Mutating an antibody Fv against a WXG100 family protein

The target is a WXG100 family type VII secretion target from Micromonosporaceae: MPFIGMDPESAKALAAKMSKTAETINQAVAQLTSAVDGVNWKGPDAERFKQEWKSNCVPAVKKVAEVLTSNGAKLNKEADEQVNTSK

The starting Fv, with heavy and light chains each numbered sequentially: VH: EVQLVQSGAEVKKPGASVKVSCKASGYTFTSHSISWVRQAPGQRLEWMGYIWYFDGEAKYNEKFTGRVTITRDTSASTAYMELSSLRSEDTAVYYCARDDVDIDKVASWYLGYWGQGTLVTVSS VL: DIQMTQSPSSLSASVGDRVTITCRASQDIFDWLNWYQQKPGKAPKLLLYYADNLASGVPSRFSGSGSGTDYTLTISSLQPEDFATYFCQQGFVSPKTFGGGTKVEIK

Computed backbone of the complex, before any changes:
Amino acid sequence: MPFIGMDPESAKALAAKMSKTAETINQAVAQLTSAVDGVNWKGPDAERFKQEWKSNCVPAVKKVAEVLTSNGAKLNKEADEQVNTSK
Amino acid sequence: EVQLVQSGAEVKKPGASVKVSCKASGYTFTSHSISWVRQAPGQRLEWMGYIWYFDGEAKYNEKFTGRVTITRDTSASTAYMELSSLRSEDTAVYYCARDDVDIDKVASWYLGYWGQGTLVTVSS
Amino acid sequence: DIQMTQSPSSLSASVGDRVTITCRASQDIFDWLNWYQQKPGKAPKLLLYYADNLASGVPSRFSGSGSGTDYTLTISSLQPEDFATYFCQQGFVSPKTFGGGTKVEIK
Repeated sequence: MPFIGMDPESAKALAAKMSKTAETINQAVAQLTSAVDGVNWKGPDAERFKQEWKSNCVPAVKKVAEVLTSNGAKLNKEADEQVNTSK
Repeated sequence: EVQLVQSGAEVKKPGASVKVSCKASGYTFTSHSISWVRQAPGQRLEWMGYIWYFDGEAKYNEKFTGRVTITRDTSASTAYMELSSLRSEDTAVYYCARDDVDIDKVASWYLGYWGQGTLVTVSS
Repeated sequence: DIQMTQSPSSLSASVGDRVTITCRASQDIFDWLNWYQQKPGKAPKLLLYYADNLASGVPSRFSGSGSGTDYTLTISSLQPEDFATYFCQQGFVSPKTFGGGTKVEIK
């Protein structure tokens, strides 16, 4: 993604925020997964809920985290390249 | 070529502090976080914390809370790790490593480049 | 903290053997699993990241597999230079924990 209309420092700040947000999402996923697995609730309904959490909820949130990490890193790299090509 | 060059080995007494440096070259220093990892003789690698690439804020493994301080000097492209109140079990090789991500594939962080290690020996 | 359990702790094998090392996480780490090689007196070197992606310059005899909590490093045909200790590491959440290591010795 080329830098057009944004200075390199502002782009690096946005990239950093995207990457930090992805880390926060991963931490939340780990914390909630532990809480779900530790809840004192047994039986078929409990197992169905835990499966829904693991099979549907977590993958959706993780995809968001992956997109933020990848695009944050790309934006940061583009910002560095813009600075290096400026004389 | 990315390089991380660490300060030399140190021998310390119990109760003292040690500060290890890690000078980076071959890339824009503020584009990557730096992690610190130690390895006691015959033991597993142990992640101590990192310094965030953008604002220089450090995050620590709670095991070391109160004893470790991670800092950097961006003008010198150098990261530092200081460990206080040293004990004999702190004898280890201390590594700095650059946090990397593959932007063209899957966006997960790994330690792509490592310093040569700094042996810290704590003995009476 | 996510605990990483690695097995075996050591093994002996002959040149040309297929070697398999396993790593288990205490909870799902969603393929955020890295493998490192460490030779005596040297810093670790990245071998694989995100479970099965080879790092630059790593020979194709190294491969990774697994998902969820269970991951495997395979060396398809062991070479003399593969005599080292291998570590897994989860990169999913802080603290980024490592396995106990597997020392590979060549008979």

All structures and binding effects here are computed predictions, untested by experiment.

Would heavy F54G, in CDR-H2, hurt the binder's grip? No, predicted binding improves greatly, and this becomes the baseline. The ring had rested against target K12, A13 and A16, whereas glycine only grazes the surface. However, heavy T30 now hydrogen-bonds to target K12 and heavy Y53 reaches target A15, so the gain may come from neighbors resettling.

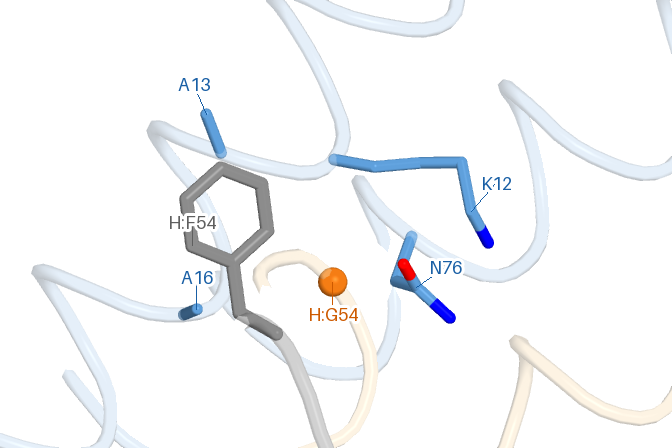
Heavy F54G, with the old side chain gray, the new residue orange, and target K12, A13, A16 and N76 blue. In every panel, a dashed line is a polar contact in that particular model; some don't hold up in repeat predictions, and the text doesn't count them.

What do heavy Y53W, G54F and A107G with light S94V do to the complex? They are predicted to strengthen it, and all carry forward. Heavy W53 lies against target A15, A16 and N76 without tyrosine's hydrogen bonds, and heavy F54 regains its original contacts. Heavy G107 eases off target E66, T69 and S70, while light position 94 trades a hydrogen bond to target E23 for a backbone one to Q27. Heavy S31 also bonds to target K12 and D80. This step cannot credit any single mutation.

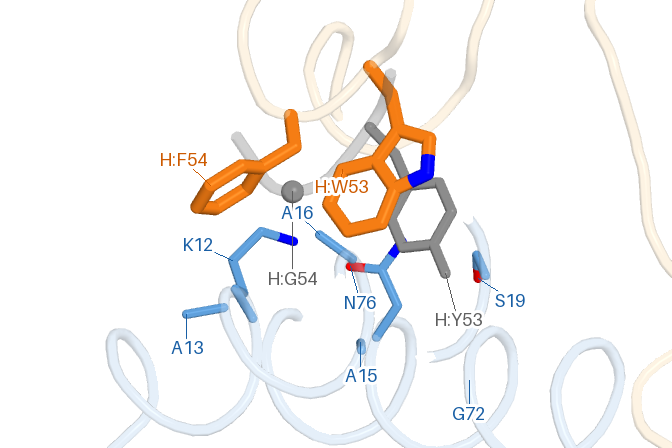
Heavy Y53W and G54F beside target K12, A13, A15, A16, S19 and N76.

If heavy F54N were made, would the binder lose grip? Yes, its modeled grip loosens, so the baseline stays. Asparagine touches target A16 but gives up K12 and A13. With heavy W53 alongside, a ring seems better suited to this patch of alanines and lysine's hydrocarbon stem.

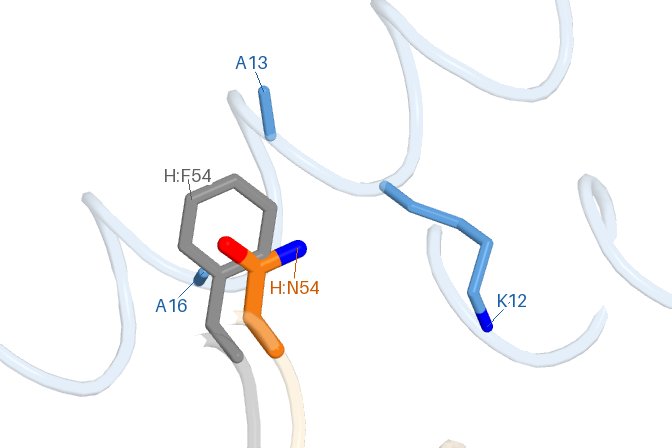
Heavy F54N beside target K12, A13 and A16.

Does heavy T28I, in CDR-H1, leave the target bound more firmly than the baseline does? No, about as firmly in the prediction, and it is not kept. Either residue leans on target D80, suggesting that threonine's hydroxyl adds little.

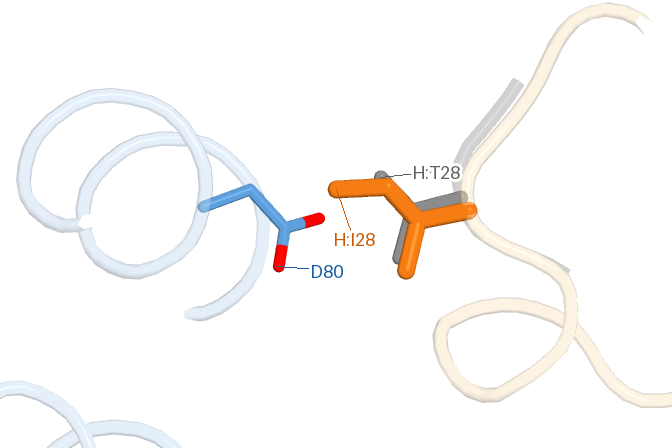
Heavy T28I beside target D80.

Would heavy W53S hurt binding? No, binding should hold steady, and the baseline stands. Serine loses tryptophan's contacts with target A15, A16 and N76. A new salt bridge from heavy D55 to target K20 and a hydrogen bond from heavy T28 to target D80 may compensate.

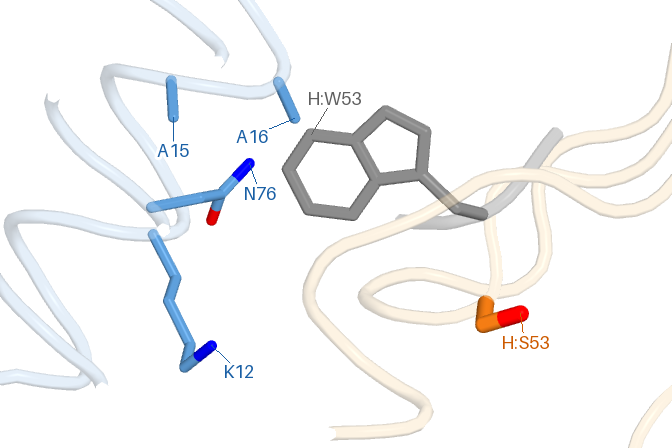
Heavy W53S beside target K12, A15, A16 and N76.

What do heavy S31D, V106I and G107A with light V94S do to binding strength? They weaken it sharply in the model and are dropped. Heavy D31 forms a salt bridge with target K12, but loses serine's hydrogen bonds to target N76 and D80 and puts negative charge beside D80. Heavy I106 and light S94 keep their predecessors' contacts, and heavy A107 meets target T69 and S70. Repulsion is a plausible cause, though it is not isolated.

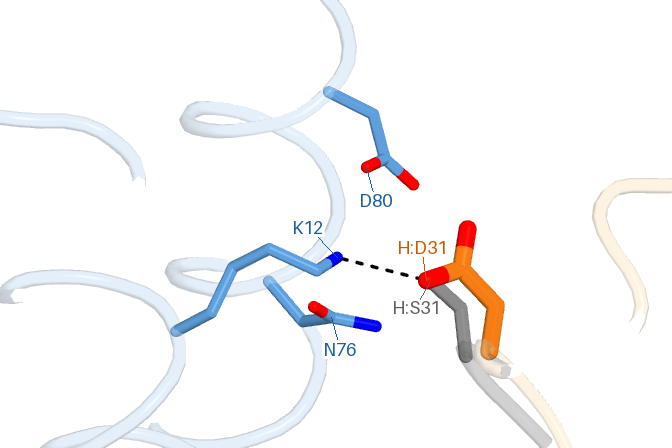
Heavy S31D beside target K12, N76 and D80.

With heavy Y50I and V106I plus light F30Y and Y50M, would the binder lose grip? Yes, its predicted grip loosens greatly, and none is kept. Heavy I50 loses tyrosine's hydrogen bonds to target K20 and E23, and light M50 loses the bond to target E66. Heavy I106 and light Y30 pack much as before. Removing polar partners from these charged residues may explain the decline.

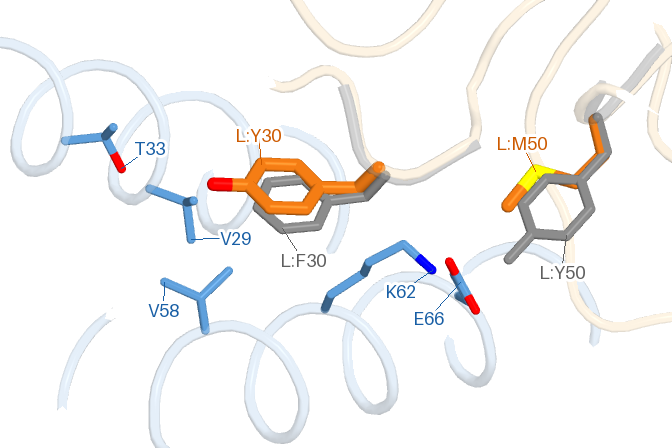
Light F30Y and Y50M beside target V29, V58, K62 and E66.

Does heavy F54Y hold the target more firmly? No, predicted binding is about equal, and phenylalanine stays. Both rings cover target K12, A13 and A16, so the added hydroxyl appears unimportant.

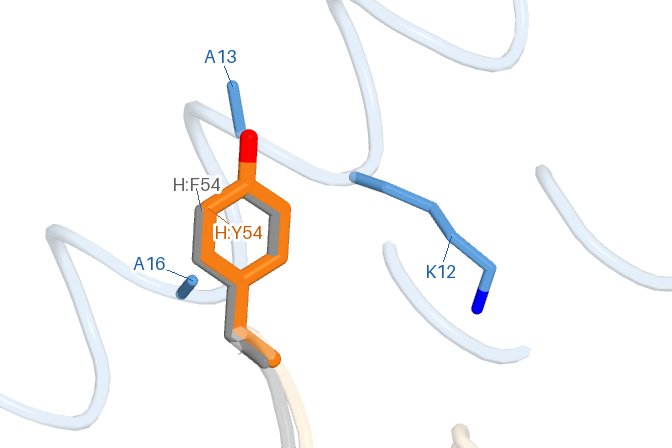
Heavy F54Y beside target K12, A13 and A16.

Would heavy W53Y and I103T with light N53R and V94S hurt the grip? Yes, modeled binding is far weaker, and the set is discarded. Heavy Y53 hydrogen-bonds to target S19 but leaves A15 and A16, while the smaller heavy T103 loses target K77. Light R53 makes no lasting contact, and light S94 keeps its backbone bond. Lost packing and lost hydrogen bonds to target K12 and K20 may outweigh new salt bridges to K20.

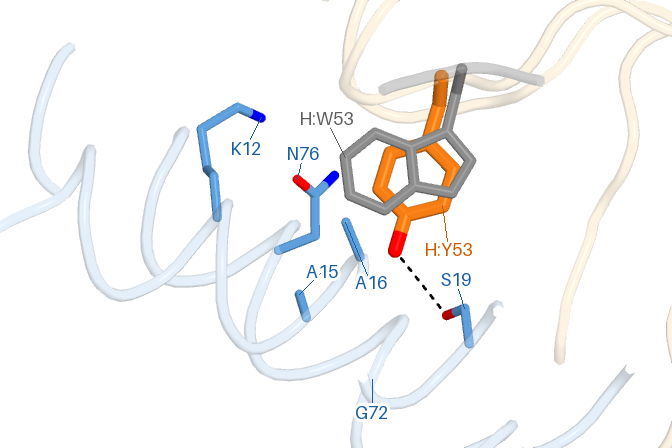
Heavy W53Y beside target K12, A15, A16, S19 and N76.

What does light F30L, in CDR-L1, do to the complex? It is predicted to strengthen it and joins the baseline. Leucine still nestles against target V58 and K62, though it gives up V29 and a backbone bond to K62. Neighboring light D31 gains a salt bridge with target K62, perhaps because the smaller side chain makes room.

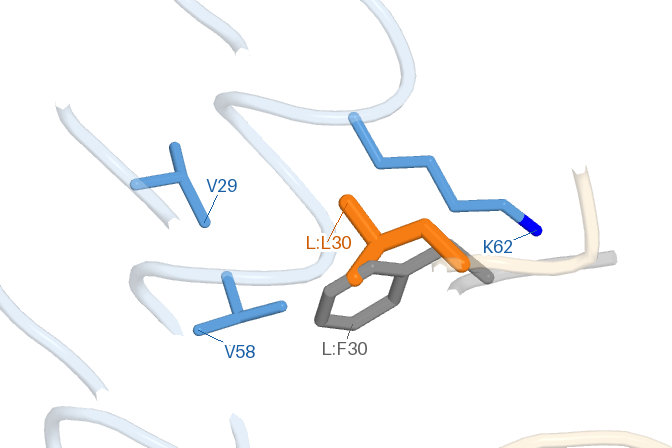
Light F30L beside target V29, V58 and K62.

If heavy S31L and W52S and light Q27Y and F92Y were made, would the binder lose grip? Yes, a large loss is predicted, so the baseline stays. The variant cannot be placed reliably on the target, leaving its contacts unknown. In the baseline, heavy S31 bonds to target K12, N76 and D80, and heavy W52 covers target A16, S19 and K20. Light Q27 touches target A30, and light F92 covers target N26, V29 and A30. Disturbing any of these could contribute.

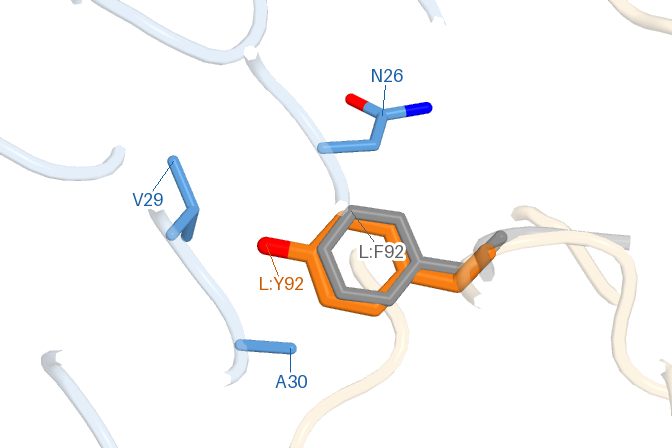
Light F92Y, laid onto the earlier design's pose, beside target N26, V29 and A30.

Does heavy W53Y alone leave the target bound more firmly? No, less firmly in the model, so tryptophan stays. Tyrosine keeps target N76 and bonds to the backbone of A15, but stops packing against K12, A15 and A16. Since serine was tolerated here earlier, lost packing is an incomplete explanation. Heavy S31 also loses its hydrogen bonds to target K12 and D80, which may matter more.

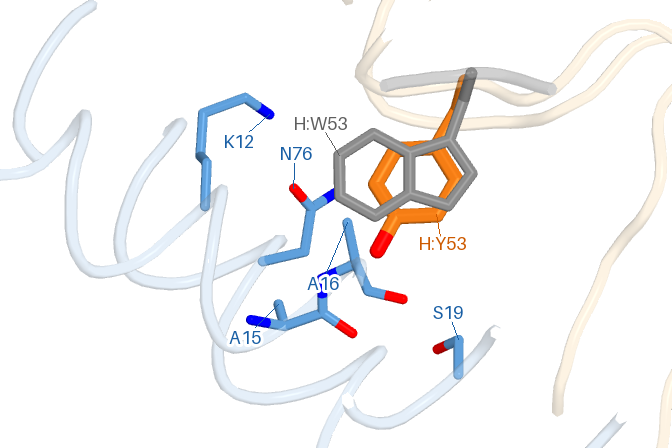
Heavy W53Y beside target K12, A15, A16, S19 and N76.

Would light Y50R, in CDR-L2, hurt binding? No, it is expected to hold steady, and the baseline is unchanged. Tyrosine hydrogen-bonds to target K62 and E66. Arginine forms a salt bridge with E66 but brings positive charge near K62, and these effects may cancel.

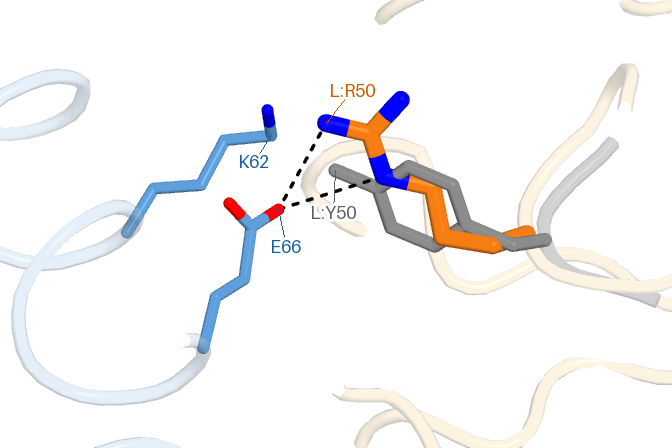
Light Y50R beside target K62 and E66.

What does heavy T28I do now that light L30 is present? Nothing notable to predicted binding, and it is again left out. Isoleucine simply takes over threonine's contact with target D80.

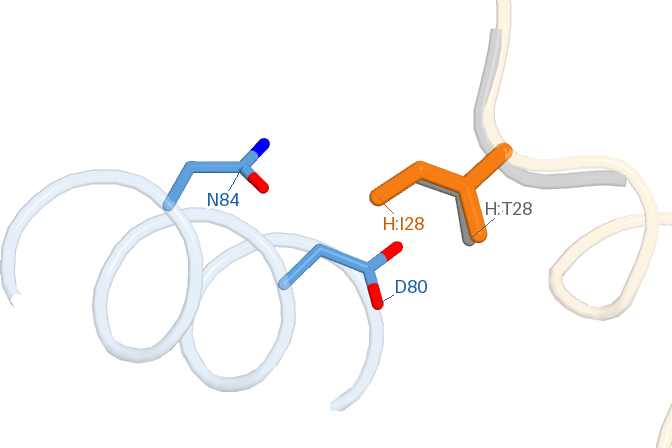
Heavy T28I beside target D80 and N84.

If light I29V were made, would the binder lose grip? No, its computed grip stays about the same, and isoleucine remains. Neither side chain at this CDR-L1 position steadily touches the target, which may be why shortening it matters little.

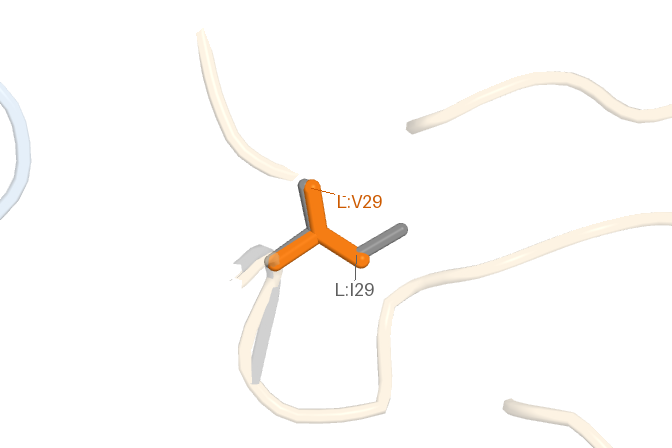
Light I29V, with no target residue close enough to be drawn.

Does heavy I103P, in CDR-H3, hold the target more firmly? No, about as firmly by prediction, and it is not adopted. Proline keeps target A73 and K74 but loses K77. A new backbone hydrogen bond from heavy K105 to target S70 may offset that.

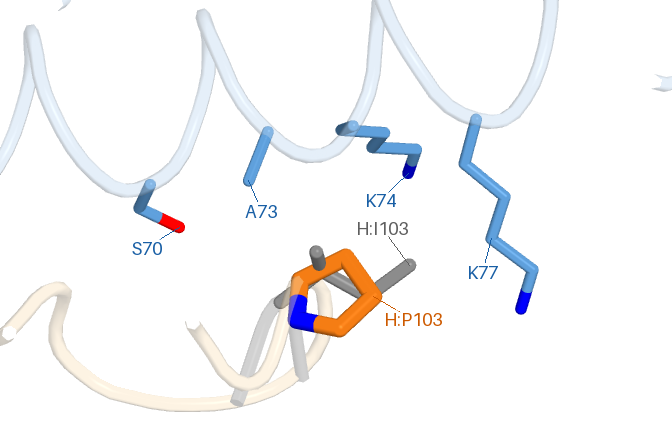
Heavy I103P beside target S70, A73, K74 and K77.

The best design, predicted to bind far better than the start, carries heavy Y53W and A107G and light F30L and S94V: VH: EVQLVQSGAEVKKPGASVKVSCKASGYTFTSHSISWVRQAPGQRLEWMGYIWWFDGEAKYNEKFTGRVTITRDTSASTAYMELSSLRSEDTAVYYCARDDVDIDKVGSWYLGYWGQGTLVTVSS VL: DIQMTQSPSSLSASVGDRVTITCRASQDILDWLNWYQQKPGKAPKLLLYYADNLASGVPSRFSGSGSGTDYTLTISSLQPEDFATYFCQQGFVVPKTFGGGTKVEIK

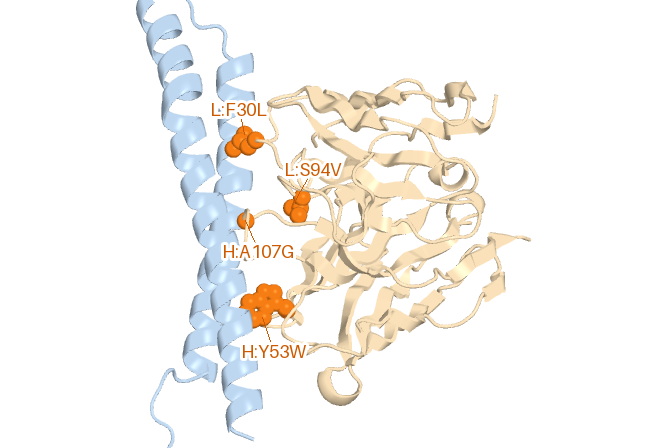
The final complex, with the target pale blue, the binder pale orange and side chains that differ from the start as orange spheres.

Against this helical target, the predictions favor nonpolar packing bordered by polar partners for its charges. Aromatic heavy W52, W53 and F54 cover the region around target A16. In that setting, heavy position 54 accepts tyrosine but does worse with asparagine, although glycine helped greatly in the starting design. Heavy position 53 tolerates serine yet does worse with tyrosine. Heavy I103 covers target A73 and K74, and proline serves about as well. Leucine beats phenylalanine at light position 30, beside target V58 and K62, while light F92, V93 and V94 engage the stretch from target N26 to A30.

Among polar contacts, the predictions favor a small, neutral hydrogen-bonding residue at heavy position 31 between target K12 and D80, heavy Y50 facing target K20 and E23, and tyrosine or arginine at light position 50 facing target E66. They argue against an acid beside target D80 and nonpolar replacements for the two Y50 residues, though both warnings rest on steps that combine several mutations.